Substitutions in a nanobody against a Streptomyces YwqK family antitoxin

The target is a toxin-antitoxin system YwqK family antitoxin from Streptomyces.

Target sequence: MRIDVDDPELDVGIDQSLIRQGRPFTGETVETDPRTGQVVAVTTYAEGLEDGPARAWYSDGTDRAEGQCRRGIPYGRWRDWHQNGRLAVEKEYGARGTVRSIKKWSESGELIDDRTFDA

Starting nanobody, numbered sequentially along the chain: EVQLVESGGGVVQPGGSLRLSCAASGFWPGSPFKYWYRQAAGIERELIARIISERHTKYVDSVKGRFTISRDNSENTMYLQMNSLRAEDTGLYYCAKGNSNRYEPDPVIWGQGTLVTVSS

All structures and binding effects here are computed predictions, and experiments might show something different.

Does P32Y favour binding or disfavour it, compared with the starting design?

Prediction: It disfavours it. Pro32 in the binder's CDR1 rests against target Tyr45, and with tyrosine in its place the nanobody has no reliable placement. The larger ring may not fit, or the loop may need proline's rigidity. The starting design remains the current lead.

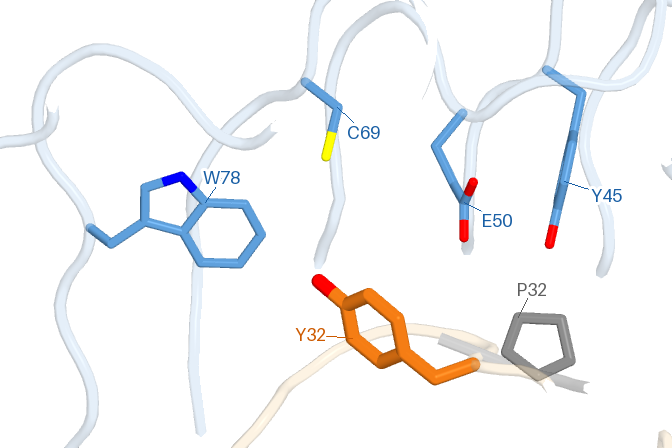
P32Y near target Tyr45, Glu50, Cys69 and Trp78, with the old side chain grey, the new one orange and target residues blue. In every panel, a dashed line is a polar contact in that particular model; the description keeps to bonds found in a majority of the models.

Would ordering R55Y+Y103L give a better binder than the current lead?

Prediction: No, a worse binder. Arg55 in CDR2 forms a salt bridge with target Asp6, and Tyr103 in CDR3 hydrogen bonds to target Arg71. The variant removes both the charge and the hydroxyl involved, and its binding mode is uncertain. Either loss could be responsible.

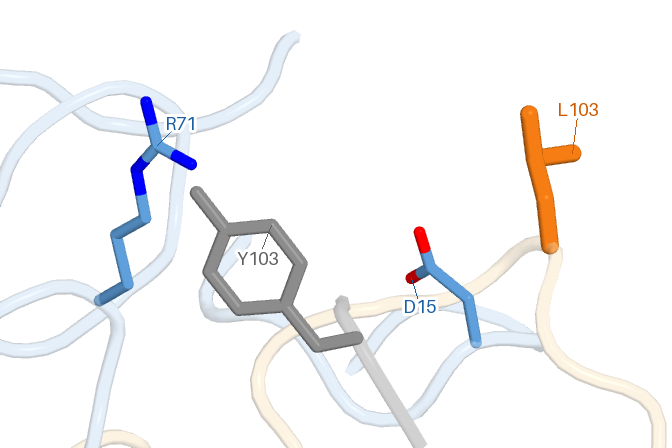
Y103L laid onto the lead's pose, near target Asp15 and Arg71.

What is the binding consequence of F33M+G98T?

Prediction: Essentially unaltered binding, so the lead stays. Phe33 in CDR1 lies against target Val12 and Leu18, whereas methionine makes no lasting contact. In CDR3, Thr98 only grazes target Gln16, as glycine does. The contacts do not explain why losing the aromatic packing costs so little.

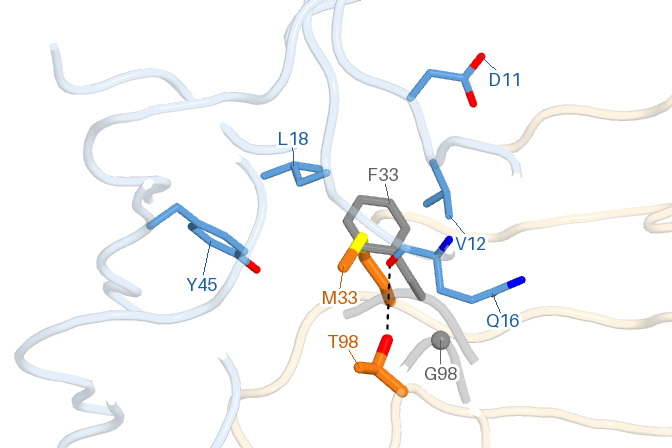
F33M+G98T with target Asp11, Val12, Gln16, Leu18 and Tyr45.

Would the nanobody bind better or worse after I52R+N101G?

Prediction: Neither, it should be similar. Ile52 in CDR2 hardly reaches target Val5, while arginine hydrogen bonds to the backbone of target Val5, Asp7 and Leu10 in a shifted pose. In CDR3, glycine gives up Asn101's packing against target Ile73. A gain and a loss may cancel, and neither substitution is kept.

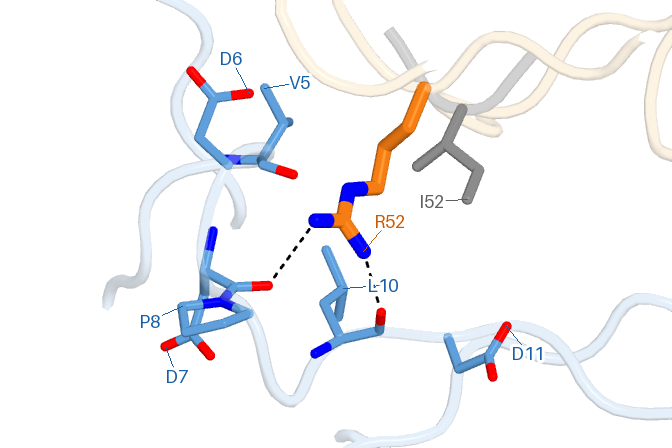
I52R beside target Val5, Asp6, Asp7 and Leu10.

Does H56Y weaken binding?

Prediction: Yes, it does. His56 in CDR2 brushes target Val5, Asp6, Asp7 and Leu10, and the tyrosine variant finds no dependable pose. There may be too little room beside this target loop for a larger ring.

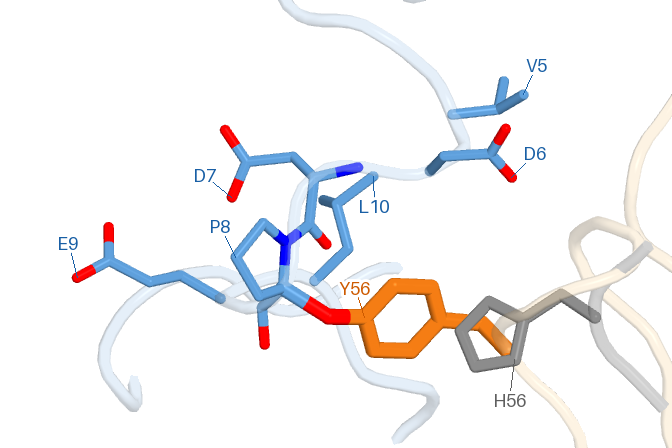
H56Y alongside the target stretch from Val5 to Leu10.

Does G98P+Y103R favour binding or disfavour it?

Prediction: Neither, it seems, and the lead is unchanged. Binder Pro98 still only skims target Gln16, while Arg103 loses tyrosine's hydrogen bond to target Arg71 and sits near the like charge of target Arg96. The pose shifts, with binder Phe27 and Pro29 meeting target Ala65 and Trp78 as binder Trp28 loses packing. The new contacts may offset the repulsion.

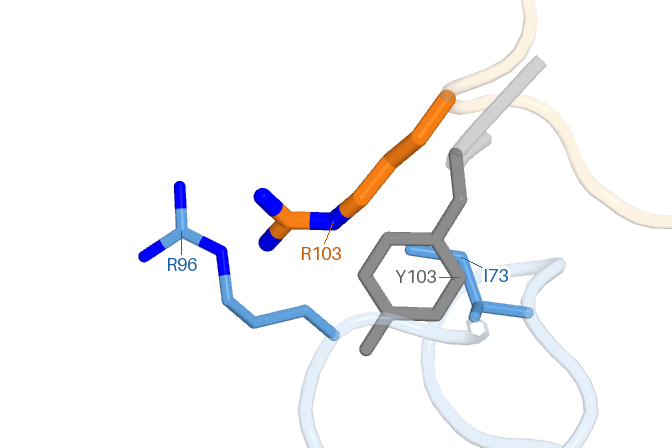
Y103R near target Ile73 and Arg96, with the earlier binder laid onto the new pose.

Would H56F+K58Y be a better binder to order than the current lead?

Prediction: No, a worse one, with no well-defined complex. Both CDR2 residues touch the target only lightly, His56 around target Asp6 and Lys58 at target Asp11. A second setback with a larger ring at position 56 fits the crowding idea, though removing a positive charge near aspartate could also matter.

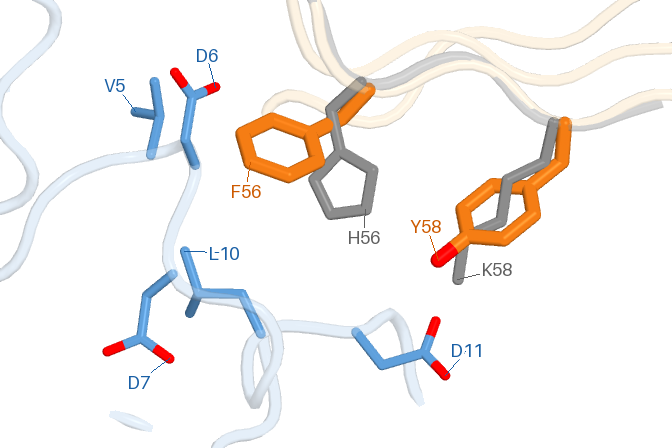
H56F+K58Y laid onto the lead's pose, near target Val5, Asp6, Asp7, Leu10 and Asp11.

How would you summarise the effect of S53H+R55A on binding?

Prediction: Reduced binding. In CDR2, Ser53 sits against target Val5 and hydrogen bonds to target Asp6, which also pairs with binder Arg55. The variant cannot be placed with confidence. Both variants lacking Arg55 fare worse, suggesting that its salt bridge matters, although neither isolates it.

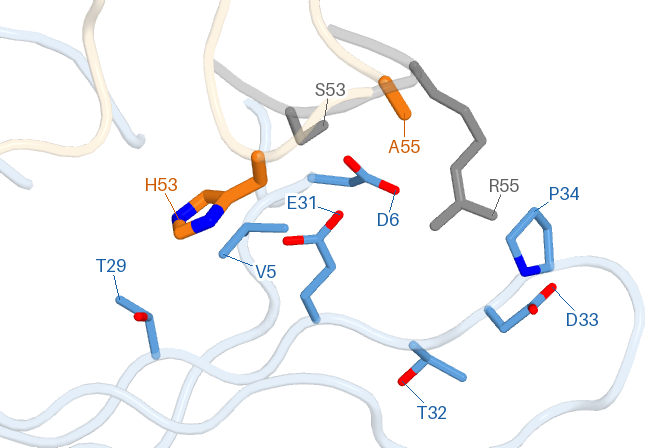
S53H+R55A laid onto the lead's pose, near target Val5, Asp6, Glu31 and Pro34.

Is binding better or worse after I52K?

Prediction: Better, and this variant becomes the current lead. Where isoleucine scarcely meets target Val5, lysine hydrogen bonds to the backbone of target Val5, Asp7 and Leu10 and packs against Val5 and Asp6. Its long chain probably delivers a positive charge to the carbonyl oxygens of this acidic loop. The pose also shifts, bringing binder Phe27 onto target Ala56 and Ala65 as binder Trp28 disengages.

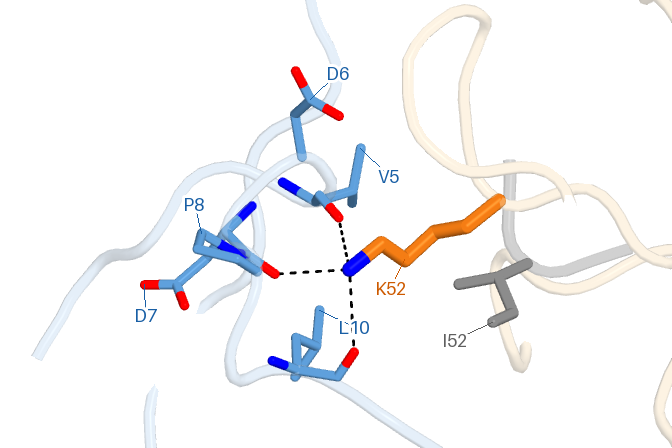
I52K with target Val5, Asp6, Asp7, Pro8 and Leu10.

Does K52V+R102E weaken binding?

Prediction: Yes, greatly, and no convincing pose remains. Valine cannot supply Lys52's hydrogen bonds to the target backbone. In CDR3, Arg102 binds both the carboxylate and the backbone of target Asp15, so glutamate would set acid against acid. Either substitution could account for the drop.

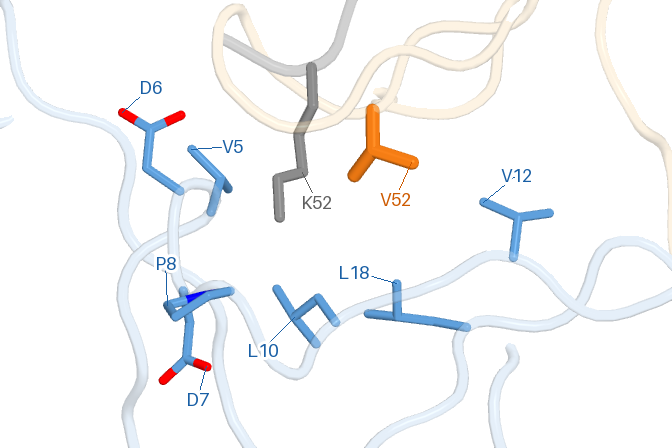
K52V among target Val5, Asp7, Leu10, Val12 and Leu18.

Is binding favoured or disfavoured by P29I+R50K?

Prediction: Strongly disfavoured, with the binding mode unresolved. In the lead, Pro29 of CDR1 leans on target Trp78, and Arg50 of CDR2 forms a salt bridge with target Asp11. Lysine preserves the charge, so the cost may lie in losing arginine's reach and geometry, in reshaping CDR1, or in both.

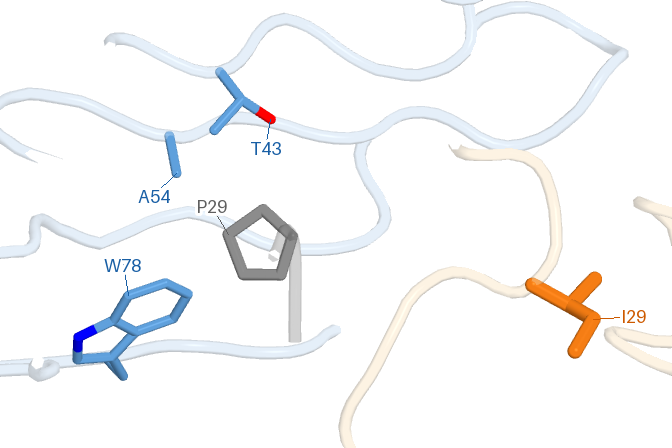
P29I laid onto the lead's pose, near target Thr43, Ala54 and Trp78.

Would ordering N101G+Y103N improve on the current lead?

Prediction: No, it gives a worse binder. Binder Tyr103 now packs against target Ile73 and Arg96, and the shorter asparagine holds no stable contact. Position 101 only grazes target Gly72 as glycine and makes little contact beforehand, so the lost ring seems the likelier cause. Binder Arg102 also loses its hydrogen bond to the backbone of target Asp15.

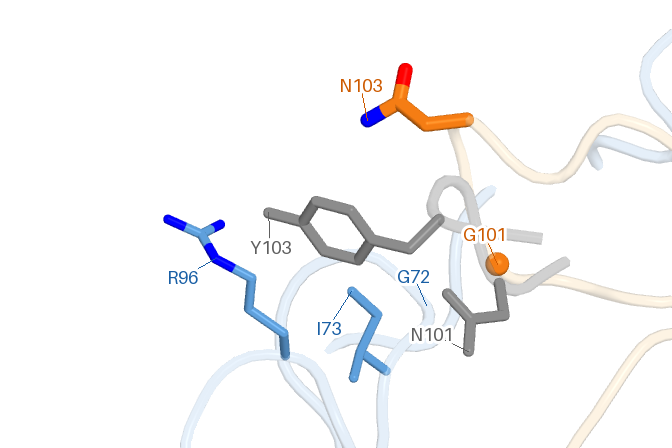
N101G+Y103N beside target Gly72, Ile73 and Arg96.

What does R50L+Y103D mean for binding to the target?

Prediction: Greatly reduced binding, without a trustworthy pose. Leucine cannot keep binder Arg50's salt bridge to target Asp11, and aspartate offers little of Tyr103's surface for target Ile73 and Arg96. Both variants that replace Arg50 suffer heavily, which points to that residue without proving its role.

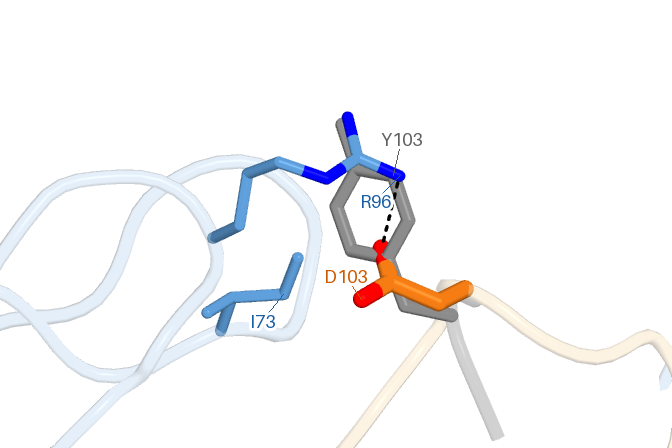
Y103D with target Ile73 and Arg96.

Would the nanobody bind better or worse with P32Y+P107L?

Prediction: Much worse. In the current lead, Pro32 of CDR1 contacts target Val5, and Pro107 of CDR3 lightly touches target Ile14 and Gln16. The variant settles into no clear arrangement. P32Y is unfavourable alone in the starting design and probably contributes here, while losing Pro107 may loosen CDR3.

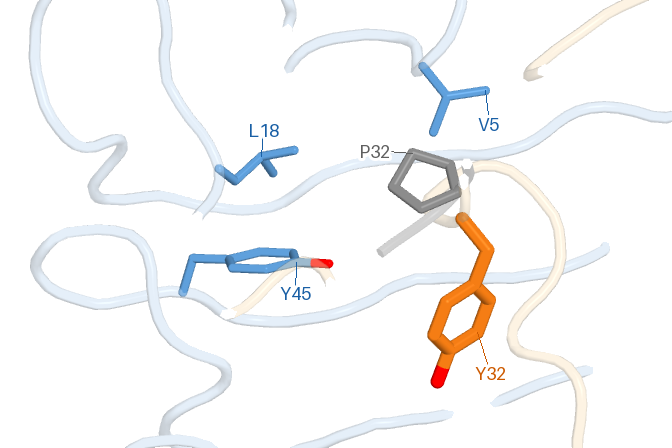
P32Y laid onto the lead's pose, near target Val5, Leu18 and Tyr45.

Is binding weakened by W28Y+V108E?

Prediction: Yes, severely. Trp28 in CDR1 has no persistent contact in the lead, while Val108 in CDR3 rests on target Gln16. In the variant's shifted pose, Tyr28 meets target Pro74, and Glu108 pairs with target Lys104 and Arg115 but lies near the like-charged Asp113. Binder Ser53 and Ser100 lose their hydrogen bonds to target Asp6 and Glu50. The new salt bridges apparently cannot repay the disruption.

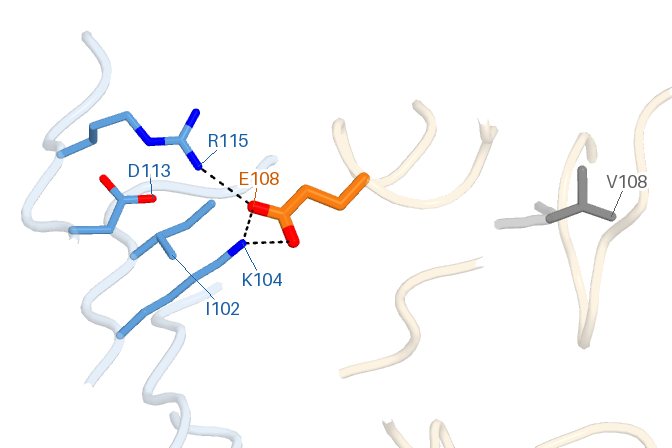
V108E near target Ile102, Lys104, Asp113 and Arg115, with the earlier binder laid onto the new pose.

Does Y35R favour binding or disfavour it?

Prediction: It disfavours it sharply. Tyr35 in CDR1 both hydrogen bonds to and packs against target Gln16, and the arginine variant has no credible placement. Arginine can donate hydrogen bonds, but probably cannot reproduce the fit of a rigid ring bearing a hydroxyl.

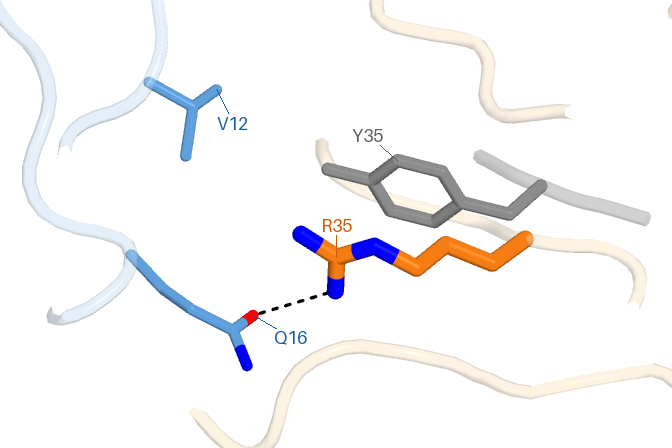
Y35R beside target Val12 and Gln16.

Would ordering Y103E+V108D give a better binder?

Prediction: No, a far worse one, whose pose is uncertain. The acids replace binder Tyr103, which lies against target Ile73 and Arg96, and binder Val108, which lies against target Gln16. Together with the V108E variant, this suggests that position 108 tolerates negative charge poorly, though neither acid there is tested alone.

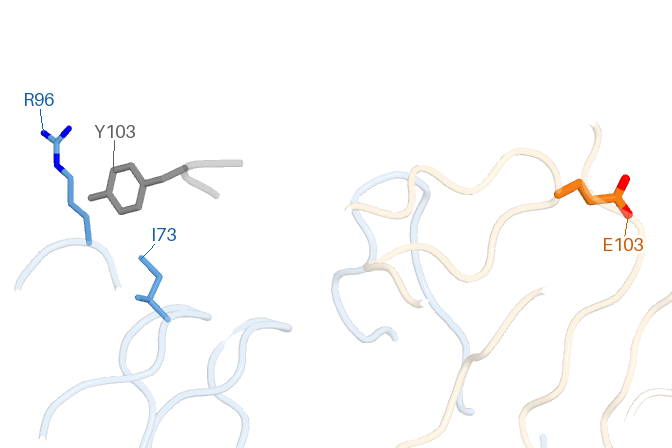
Y103E laid onto the lead's pose, near target Ile73 and Arg96.

What is the consequence of P29F+G98P for binding?

Prediction: Greatly enhanced binding, and both substitutions join I52K in the current lead. Binder Pro98 packs against target Gln16, which glycine only brushes, and may stiffen CDR3. Binder Phe29 loses proline's contact with target Trp78 and gains no consistent partner. As the pose shifts, binder Trp28 returns to target Thr43, Ala54 and Arg55, while binder Phe27 leaves target Ala56 and Ala65. These exchanges do not fully explain so large a gain, and neither substitution can take the credit alone.

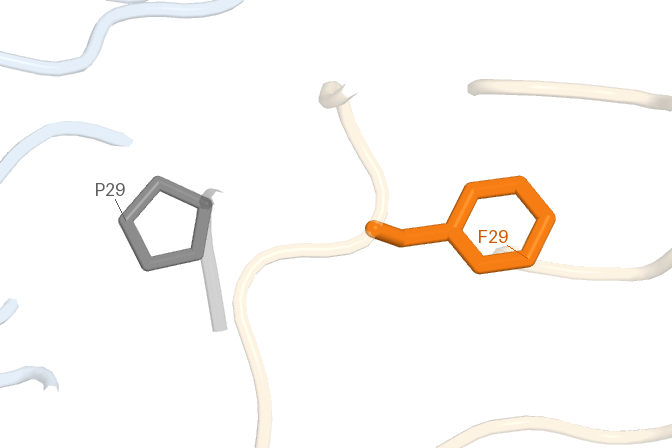
P29F with the earlier binder laid onto the new pose and no target residue close enough to draw.

Would binding be better or worse after S31N+Y103E?

Prediction: Better, and both are kept. Ser31 in CDR1 hydrogen bonds to target Tyr45 and Glu50, whereas Asn31 holds them through its backbone and also reaches the backbone of target Gln16. Binder Glu103 gives up tyrosine's contact with target Ile73 but adds a salt bridge to its packing on target Arg96. Binder Phe27 and Phe29 engage the target as Trp28 withdraws. Either substitution may drive the gain, and the result suggests that V108D is the burden in Y103E+V108D, although the lead differs.

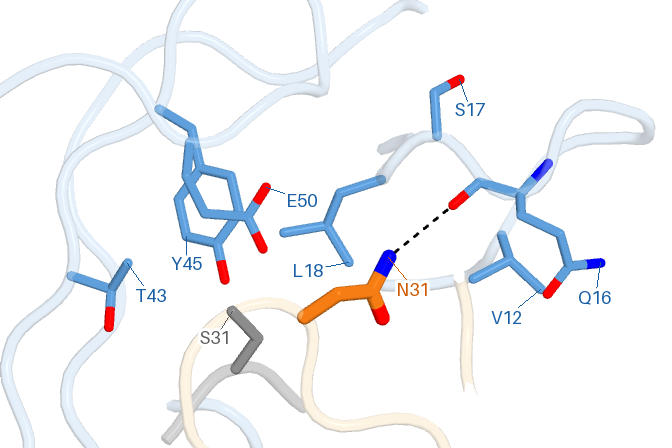
S31N among target Gln16, Ser17, Leu18, Tyr45 and Glu50.

The best design overall carries P29F+S31N+I52K+G98P+Y103E and is predicted to bind far better than the start, with a confidently modelled interface.

Final sequence: EVQLVESGGGVVQPGGSLRLSCAASGFWFGNPFKYWYRQAAGIERELIARIKSERHTKYVDSVKGRFTISRDNSENTMYLQMNSLRAEDTGLYYCAKPNSNREEPDPVIWGQGTLVTVSS

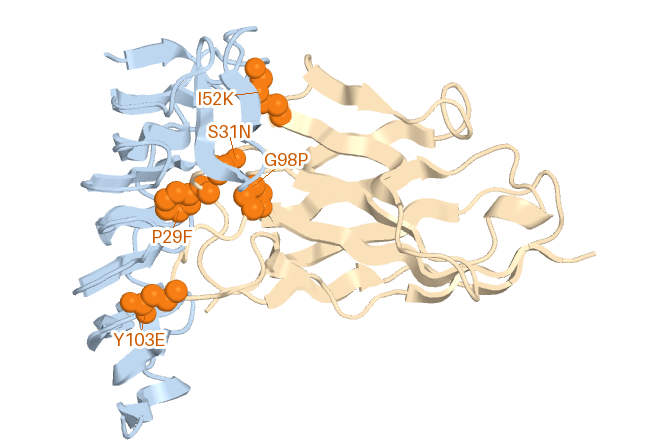
The whole final complex, with the target pale blue, the binder pale orange and side chains that differ from the start as orange spheres.

The predictions favour a binder that meets this target's aspartates with positive side chains: Arg50 at target Asp11, Arg55 at target Asp6 and Arg102 at target Asp15. Lysine at binder position 52, reaching the backbone of target Val5, Asp7 and Leu10, is the one gain traced to a single substitution. Opposite target Arg96 the charges reverse, and glutamate can suit binder position 103.

They also favour surrounding target Gln16 with the binder's aromatic Tyr35, polar Asn31 and compact, nonpolar Pro98, Pro107 and Val108. CDR1 supplies hydrophobic packing, with Phe27 and Phe29 around target Trp78, Pro32 on target Val5 and the apparently more replaceable Phe33 on target Val12 and Leu18.

The clearest things to avoid in the binder, each predicted to hurt alone, are tyrosine at 32 or 56 and arginine at 35. Paired substitutions argue more tentatively against acids at 108 and against replacing Arg50, Lys52, Arg55 or Arg102.